Side-chain replacements in a minibinder against a dinitrogenase iron-molybdenum cofactor biosynthesis protein

The starting design was a 77-residue minibinder set against a dinitrogenase iron-molybdenum cofactor biosynthesis domain-containing protein from Gammaproteobacteria, of which the sequence below may be a single domain. All structures and changes in binding described here were computed, and none was measured at the bench.

Target sequence: MELPDVERIGFGVIADKDEHAPVFSHSDRFWIVDLKRRKEVIWSEYRDNPYVQTCKEKYPNPSAIGDHPCDEELEIYRKIGEMLKDCKYVSGQNFGNYAADALEAAGTEAMMNFSHQPQEWVDSLIEARGYAGYRD

Starting binder sequence: SLSAVERAIAEVREAVKKNGASEISRVRLMRKGEDDLVFTVRFKSGAQIEVELLNATPEDKEALQDLYYELRSHVNR

In silico complex, binder last:
Amino acid sequence: MELPDVERIGFGVIADKDEHAPVFSHSDRFWIVDLKRRKEVIWSEYRDNPYVQTCKEKYPNPSAIGDHPCDEELEIYRKIGEMLKDCKYVSGQNFGNYAADALEAAGTEAMMNFSHQPQEWVDSLIEARGYAGYRD
Amino acid sequence: SLSAVERAIAEVREAVKKNGASEISRVRLMRKGEDDLVFTVRFKSGAQIEVELLNATPEDKEALQDLYYELRSHVNR
């Protein structure tokens, strides 16, 4: 299988790359990583979530199918999606359906990550390259 | 006998076999509750398969995460 030259991966985090936010929209920041051929991180940054306080206070639970989010909530998800549209995918431990929809609408996608925290996920991709026969 | 996760995976794989892997337009794995998961595959035809796994163990969660990655690879970008 051909490895991508550069993958941009986003993560919803509490403080930093060590821990996912337990609800994606409640992320303090988004950690963005450029992973070159799953060999090394060549760039990373944090993007502040300007909506974290609003989401925690007004929208404490992830929206489910059948919920009817108000226009403000939907617009927040759209704005978060726009902030992350350059990512191949966005990793999180819990997405509401409407947040996932907004990520897709922006051109990325929500990826549930049950197995690893953010830094651990990046490390696992690099390690798996060595074990999965993608060695260069 | 098949476990709940094995049955869920089998249902998804049967739907993919019936509809064609090249016809997958969306794959989504979501949390419905702390340990309750929903896995959805949508096809270009508009057909959809959705399976729910209740009381998922960490191993079950990883198995569905692996299936997500496998099937996502068929989605045209």

The binder met the target mainly through its first strand and second helix. On the strand, R26 and R28 faced the acidic target residues D101 and E104, while L29, M30 and R31 lay against a surface that included target F95, M112 and F114. Binder L37, on the second strand, and K61, on the helix, also touched F114. Further along the helix, E62, Q65, Y68, Y69 and R72 followed the target from S115 back to E109, with Y69 also reaching W121. Each variant was made from the running best, initially this design, and compared with it.

1. The first replacement, L37->Q, altered a second-strand leucine that rested against target F114. Predicted affinity fell, and the variant could not be placed on the target with confidence. A polar amide was probably a poorer neighbor for the phenyl ring than the hydrocarbon side chain of leucine.

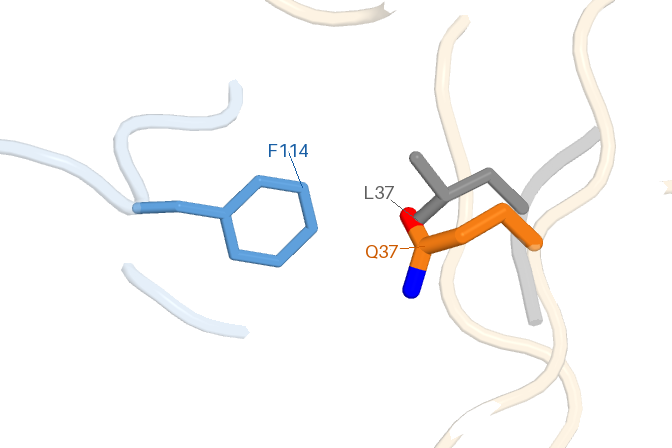
L37->Q beside target F114, with the old side chain in gray, the new one in orange and target residues in blue. Only one of the repeated predictions is pictured each time, with dashes for its possible hydrogen bonds; some don't hold up in repeat predictions, and the text doesn't count them.

2. Binder M30, which lay on target F95 and A100, was changed by M30->N. The variant underperformed in silico and had no reliable binding geometry. Asparagine is shorter and more polar than methionine, and may have been unable to cover this nonpolar patch.

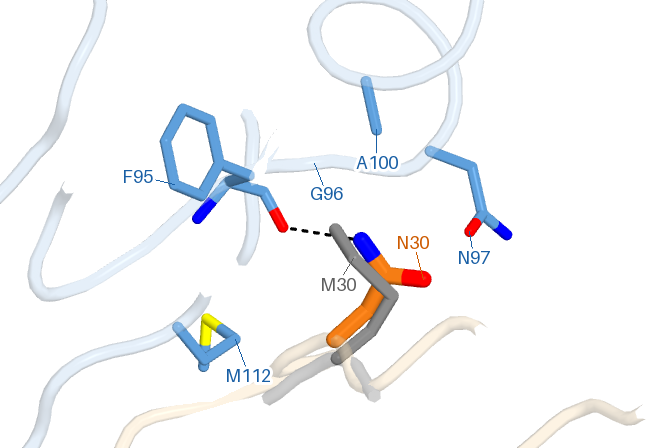
M30->N with target F95, G96, N97, A100 and M112.

3. The next variant combined R26->L with Q65->S. R26 had formed a salt bridge with target E104, while Q65 had touched target N113 and hydrogen-bonded to S115 and the F114 backbone. Predicted affinity fell steeply, and the binder's position became uncertain. Leucine cannot form an ion pair and serine has little reach, so either change could have been responsible.

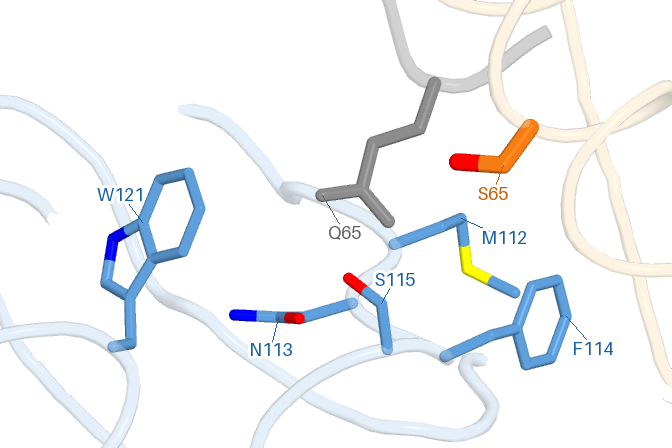
Q65->S with target M112, N113, F114, S115 and W121.

4. Q65->A and Y68->L were made together on the helix. Q65 had bonded to the target loop at F114 and S115, and Y68 had hydrogen-bonded to target E109 while lying against M111. The pair underperformed in silico, with no dependable model of the complex. Both new side chains were smaller and unable to hydrogen-bond, and their effects could not be separated.

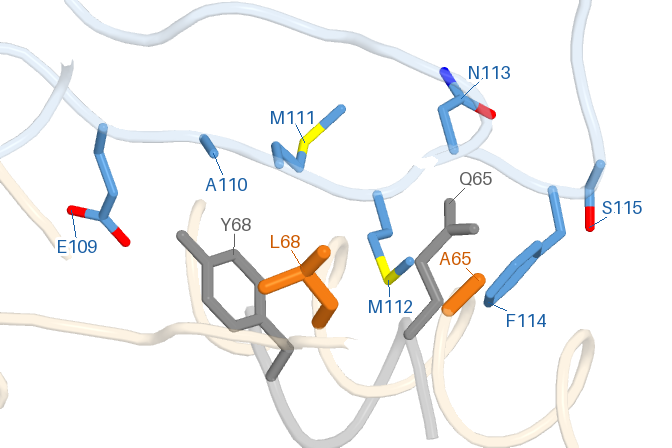
Q65->A and Y68->L with the target stretch from E109 to S115.

5. R26->H was paired with K61->P, changing the arginine that bridged to target E104 and a helical lysine that leaned on target F114. A large fall in predicted affinity followed, and no convincing arrangement emerged. Histidine is short and mostly uncharged at neutral pH, and proline tends to disrupt helices, so both were plausible causes.

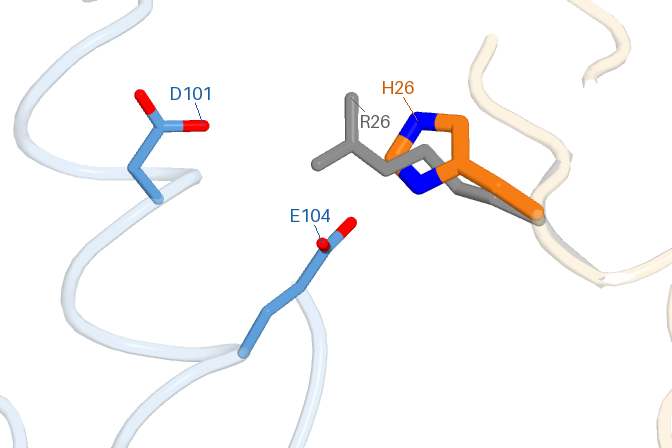
R26->H near target D101 and E104, with the variant laid onto the earlier design's pose.

6. Two neighbors on the first strand were changed by R28->E and L29->V. R28 had touched target A100 and formed salt bridges with D101 and E104, and L29 had rested on target M112 and F114. The variant underperformed badly in silico and lacked a well-defined binding mode. Glutamate would be expected to repel the acidic pair, though the shorter valine may also have cost nonpolar contact.

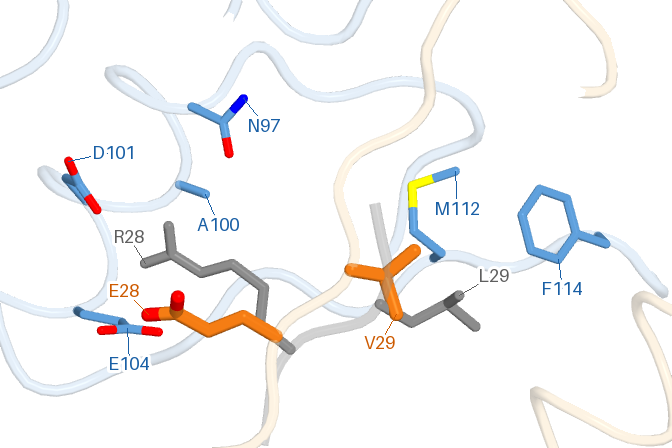
R28->E and L29->V with target N97, A100, D101, E104, M112 and F114, the variant laid onto the earlier design's pose.

7. R26->D was tested alone, at the arginine paired with target E104. Predicted affinity dropped sharply, leaving the binder without a trustworthy placement. Aspartate probably turned an attraction into a repulsion. Together with the leucine and histidine variants, this suggested that position 26 needed a positive charge.

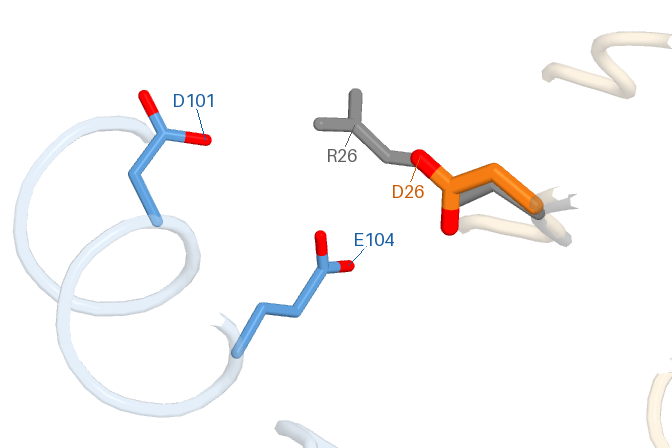
R26->D near target D101 and E104, with the variant laid onto the earlier design's pose.

8. Y68->K put a lysine in place of the binder tyrosine that bonded to target E109 and covered M111. The variant underperformed in silico, and its contacts could not be established. Lysine might in principle have paired with E109, but its charge apparently did not make up for the loss of a broad aromatic ring.

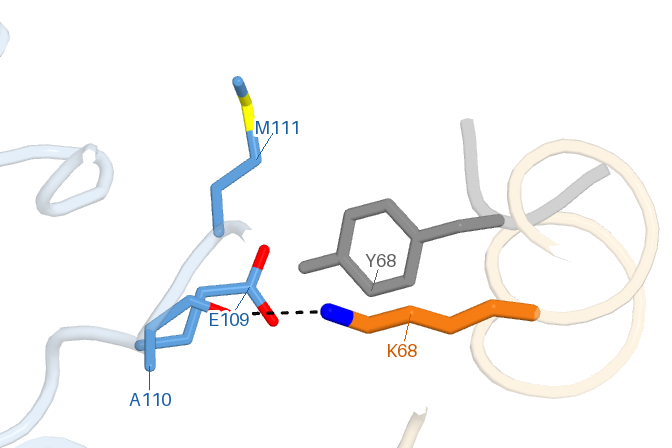
Y68->K with target E109, A110 and M111.

9. Y68->K was then combined with M30->F, altering both the tyrosine at target E109 and M111 and the methionine on target F95 and A100. Predicted affinity fell a long way, again without a credible complex. The loss exceeded that from Y68->K alone, which implicated the phenylalanine. Given the earlier asparagine result, position 30 seemed to need flexibility as well as nonpolar character.

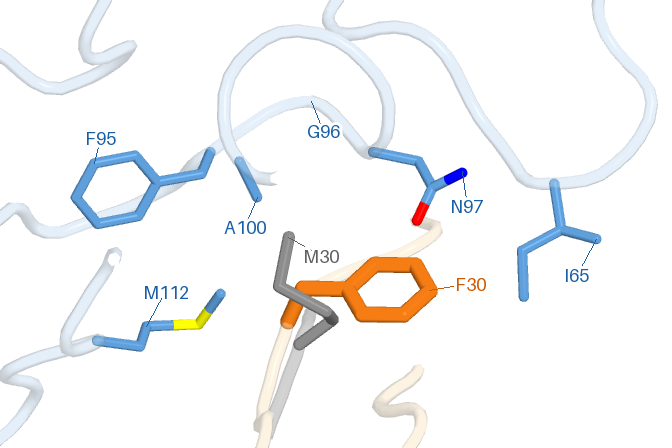
M30->F with target I65, F95, G96, N97, A100 and M112.

10. S73->E changed a serine late in the binder's second helix that had no consistent contact with the target. Predicted affinity rose, and the variant became the running best. E73 only grazed target R38, while binder M30 gained contact with target N97 and binder Y69 with target Y89. Attraction to the arginine or a small shift in seating may have helped, but so faint a direct contact explained little.

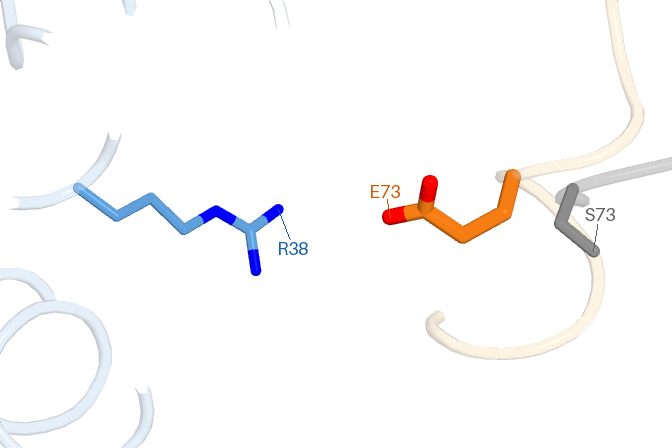
S73->E near target R38.

11. Y68->F removed the hydroxyl from a tyrosine that, in the new running best, hydrogen-bonded to target E109 and the A110 backbone and lay against M111. The variant underperformed in silico. F68 kept only the contact with M111, suggesting that a ring of this size depended on its hydroxyl to engage the neighboring residues.

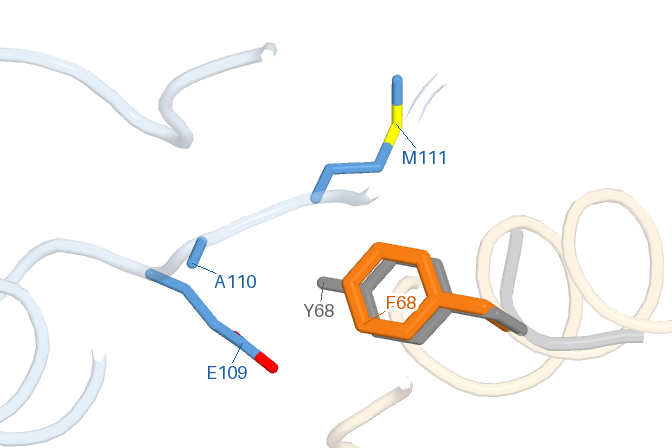
Y68->F with target E109, A110 and M111.

12. K32->R and R72->S were introduced together. K32 had no regular target partner. R72 had formed a salt bridge with target E109, touched Y89 and hydrogen-bonded to the K88 backbone, despite lying near that lysine's positive charge. Predicted affinity fell. R32 also found no partner, S72 scarcely reached E109, and binder Y69 lost contact with target M111. Shortening R72 was the likelier cause, though it was not tested alone.

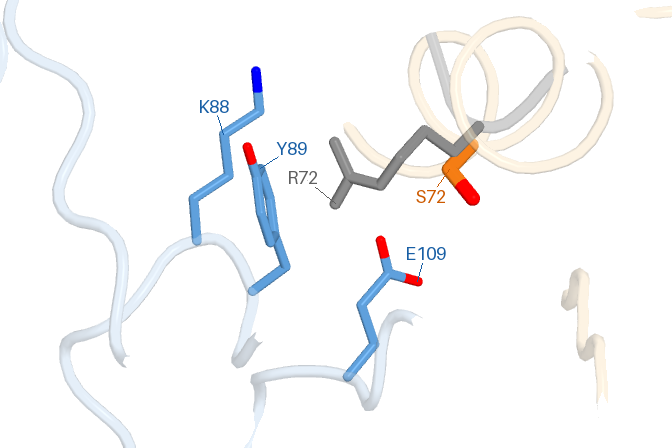
R72->S with target K88, Y89 and E109.

13. Y68->W was accompanied by N76->R. The tyrosine had engaged target E109, A110 and M111, whereas N76, in the binder's terminal loop, had no lasting target contact. This variant outperformed the running best in silico, and both replacements were carried forward. W68 lacked the tyrosine's hydrogen bonds but spread across target Y89, E109 and M111, while R76 remained free of the target. The larger ring may have supplied through packing what phenylalanine could not, although a contribution from R76 could not be excluded.

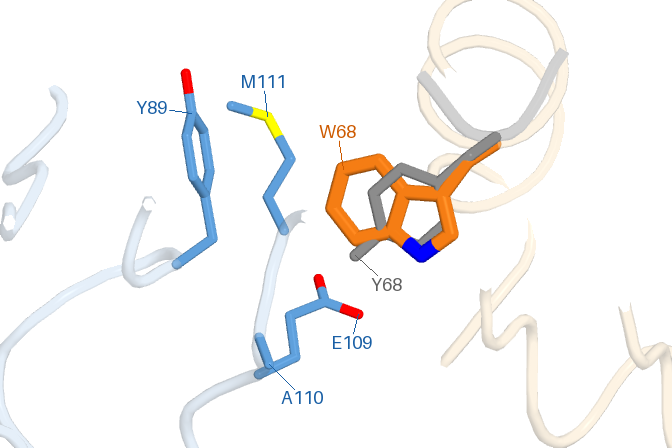
Y68->W with target Y89, E109, A110 and M111.

14. R28->G and Y69->G each removed a side chain altogether. R28 had bridged to target D101 and E104, and Y69 by now hydrogen-bonded to target R38 and nestled against Y89, M111, W121 and L125. Predicted affinity fell heavily, and no pose could be trusted. The variant gave up both charge pairing and nonpolar packing, and glycine may also have loosened the strand and the helix.

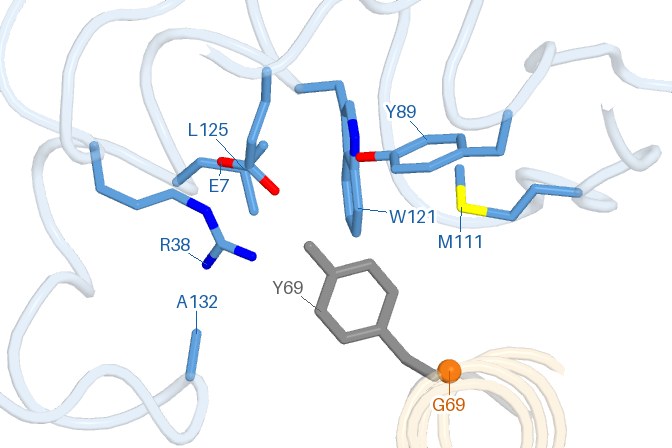
Y69->G with target E7, R38, Y89, M111, W121, L125 and A132, the variant laid onto the earlier design's pose.

15. W68->N exchanged the tryptophan spanning target Y89, E109 and M111 for an asparagine. It underperformed in silico. N68 merely brushed target M111 and M112, while binder R72 moved away from the charge of target K88 to touch M111 and bond to the A110 backbone. That adjustment apparently could not replace the lost aromatic surface.

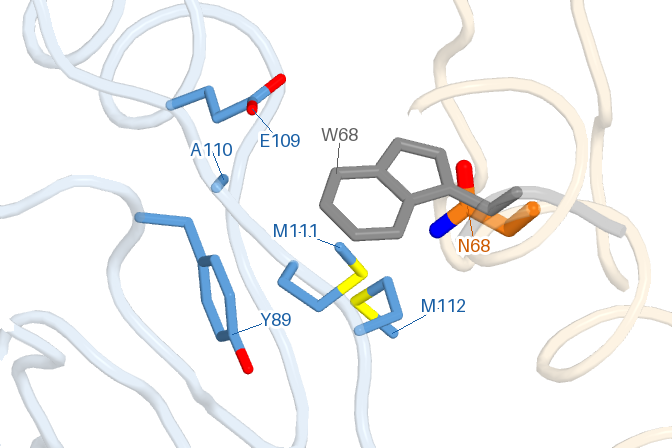
W68->N with target Y89, E109, A110, M111 and M112.

16. L37->Y was combined with E73->Q. L37 had lain against target F114, and E73 in the running best touched target M1. The fall in predicted affinity was large. Y37 still met F114 and Q73 hydrogen-bonded to target R38, but binder R31 lost its contact with F114 and its bond to the target Q93 backbone. The bulkier tyrosine may have displaced R31, or the charge at position 73 may have mattered; the variant did not distinguish between them.

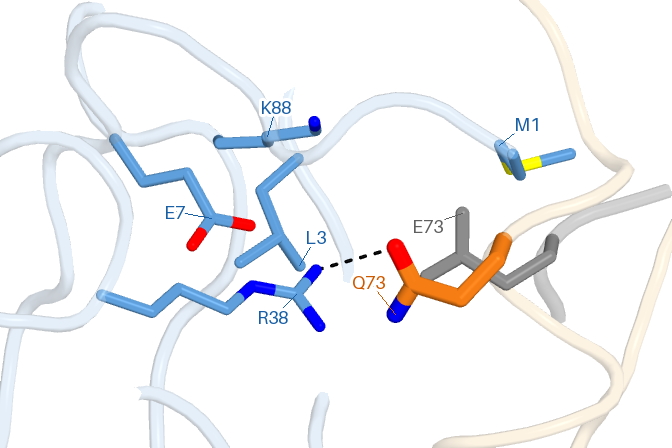
E73->Q with target M1, L3, E7, R38 and K88.

17. Y69->F took the hydroxyl from the tyrosine that bonded to target R38 and sat among Y89, M111, W121 and L125. Predicted affinity rose, making this the running best. F69 kept Y89, M111 and W121, left R38 and L125, and reached target Y131. Binder Q65 gained a hydrogen bond to the target M112 backbone, although binder M30, R31 and E62 lost contact with target A100, N94 and S115, respectively. Without its hydroxyl, the ring probably settled more comfortably into this largely aromatic pocket.

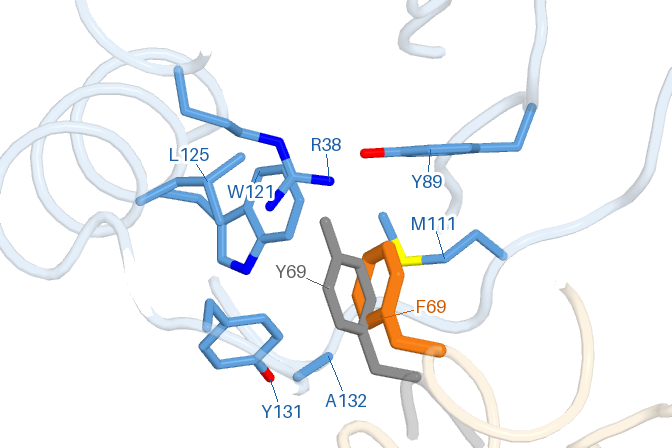
Y69->F with target R38, Y89, M111, W121, L125, Y131 and A132.

18. The next variant carried Q65->R and R72->A. Q65 had bonded to the target M112 backbone, and R72 had held target E109 and the K88 backbone. It underperformed by a wide margin in silico. R65 bonded instead to target N113 and touched W121, while A72 hardly met E109. New contacts from binder E62 to target S115, and from binder F69 to target R38 and L125, did not compensate. The result echoed the variant carrying R72->S, but the share due to R65 remained unknown.

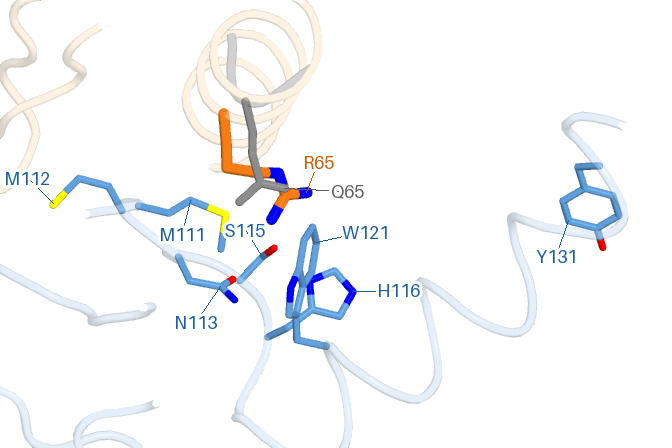
Q65->R with target M111, M112, N113, S115, H116, W121 and Y131.

19. Q65->E placed an acid of similar shape where the glutamine bonded to the target M112 backbone. Predicted affinity fell. E65 turned to target N113, F114 and S115, hydrogen-bonding to the last two, while binder R31 lost its packing on target M112 and binder R72 its packing on target E109. Unlike glutamine, glutamate cannot donate a hydrogen bond, and its new interactions may have drawn the binder into a poorer overall fit.

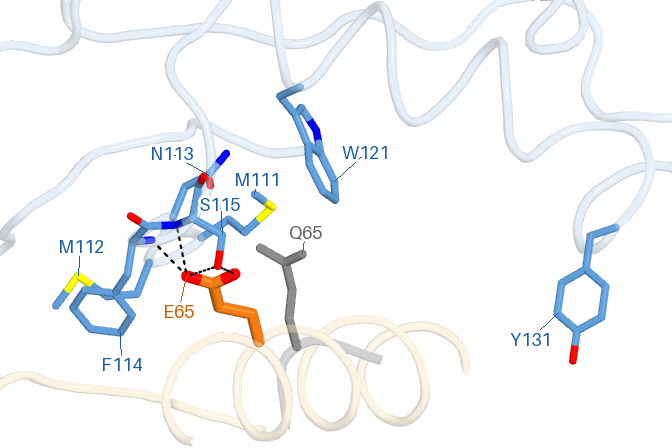
Q65->E with target M111, M112, N113, F114, S115, W121 and Y131.

The overall best was variant 17, which carried Y68->W, Y69->F, S73->E and N76->R. It far outperformed the starting design in silico, and its interface was modelled with confidence.

Final binder sequence: SLSAVERAIAEVREAVKKNGASEISRVRLMRKGEDDLVFTVRFKSGAQIEVELLNATPEDKEALQDLWFELREHVRR

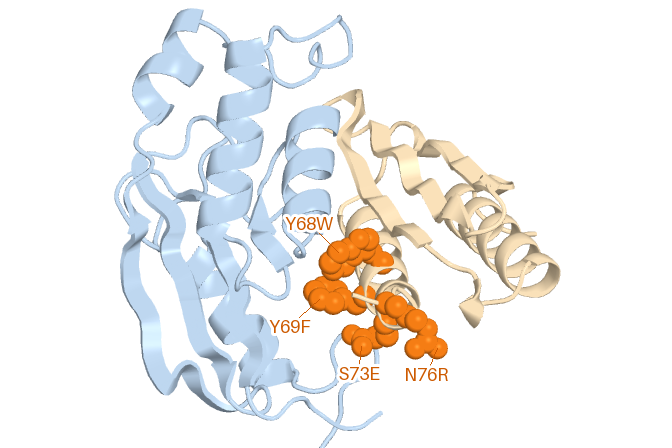
The whole final complex, with the target in pale blue, the binder in pale orange and side chains that differ from the start as orange spheres.

Taken together, the predictions favored a binder that set positive charges against the target's acidic residues and well-fitted nonpolar side chains between them. Arginines at binder positions 26 and 28 paired with target D101 and E104, and R72 paired with target E109, although only position 26 was tested in isolation. Binder L29, L37, K61 and R31 gathered around target F114, and a flexible methionine suited position 30 beside target F95. On the helix, the predictions favored a neutral glutamine at 65, a broad tryptophan at 68 over target Y89, E109 and M111, and a phenylalanine at 69 among target Y89, M111, W121 and Y131. Glutamate was preferred to serine at the peripheral position 73, for reasons that remained unclear.

The predictions argued against removing or reversing the interface arginines' charges, putting polar amides at positions 30 or 37, reducing the aromatic side chains at 68 and 69, or placing an acid at 65. Bulky rings at 30 and 37, proline at 61 and glycine at 28 and 69 were also disfavored, though only in combined variants. The value of a hydroxyl depended on its site: tyrosine was predicted to do better than phenylalanine beside target E109, and worse in the pocket beside target W121.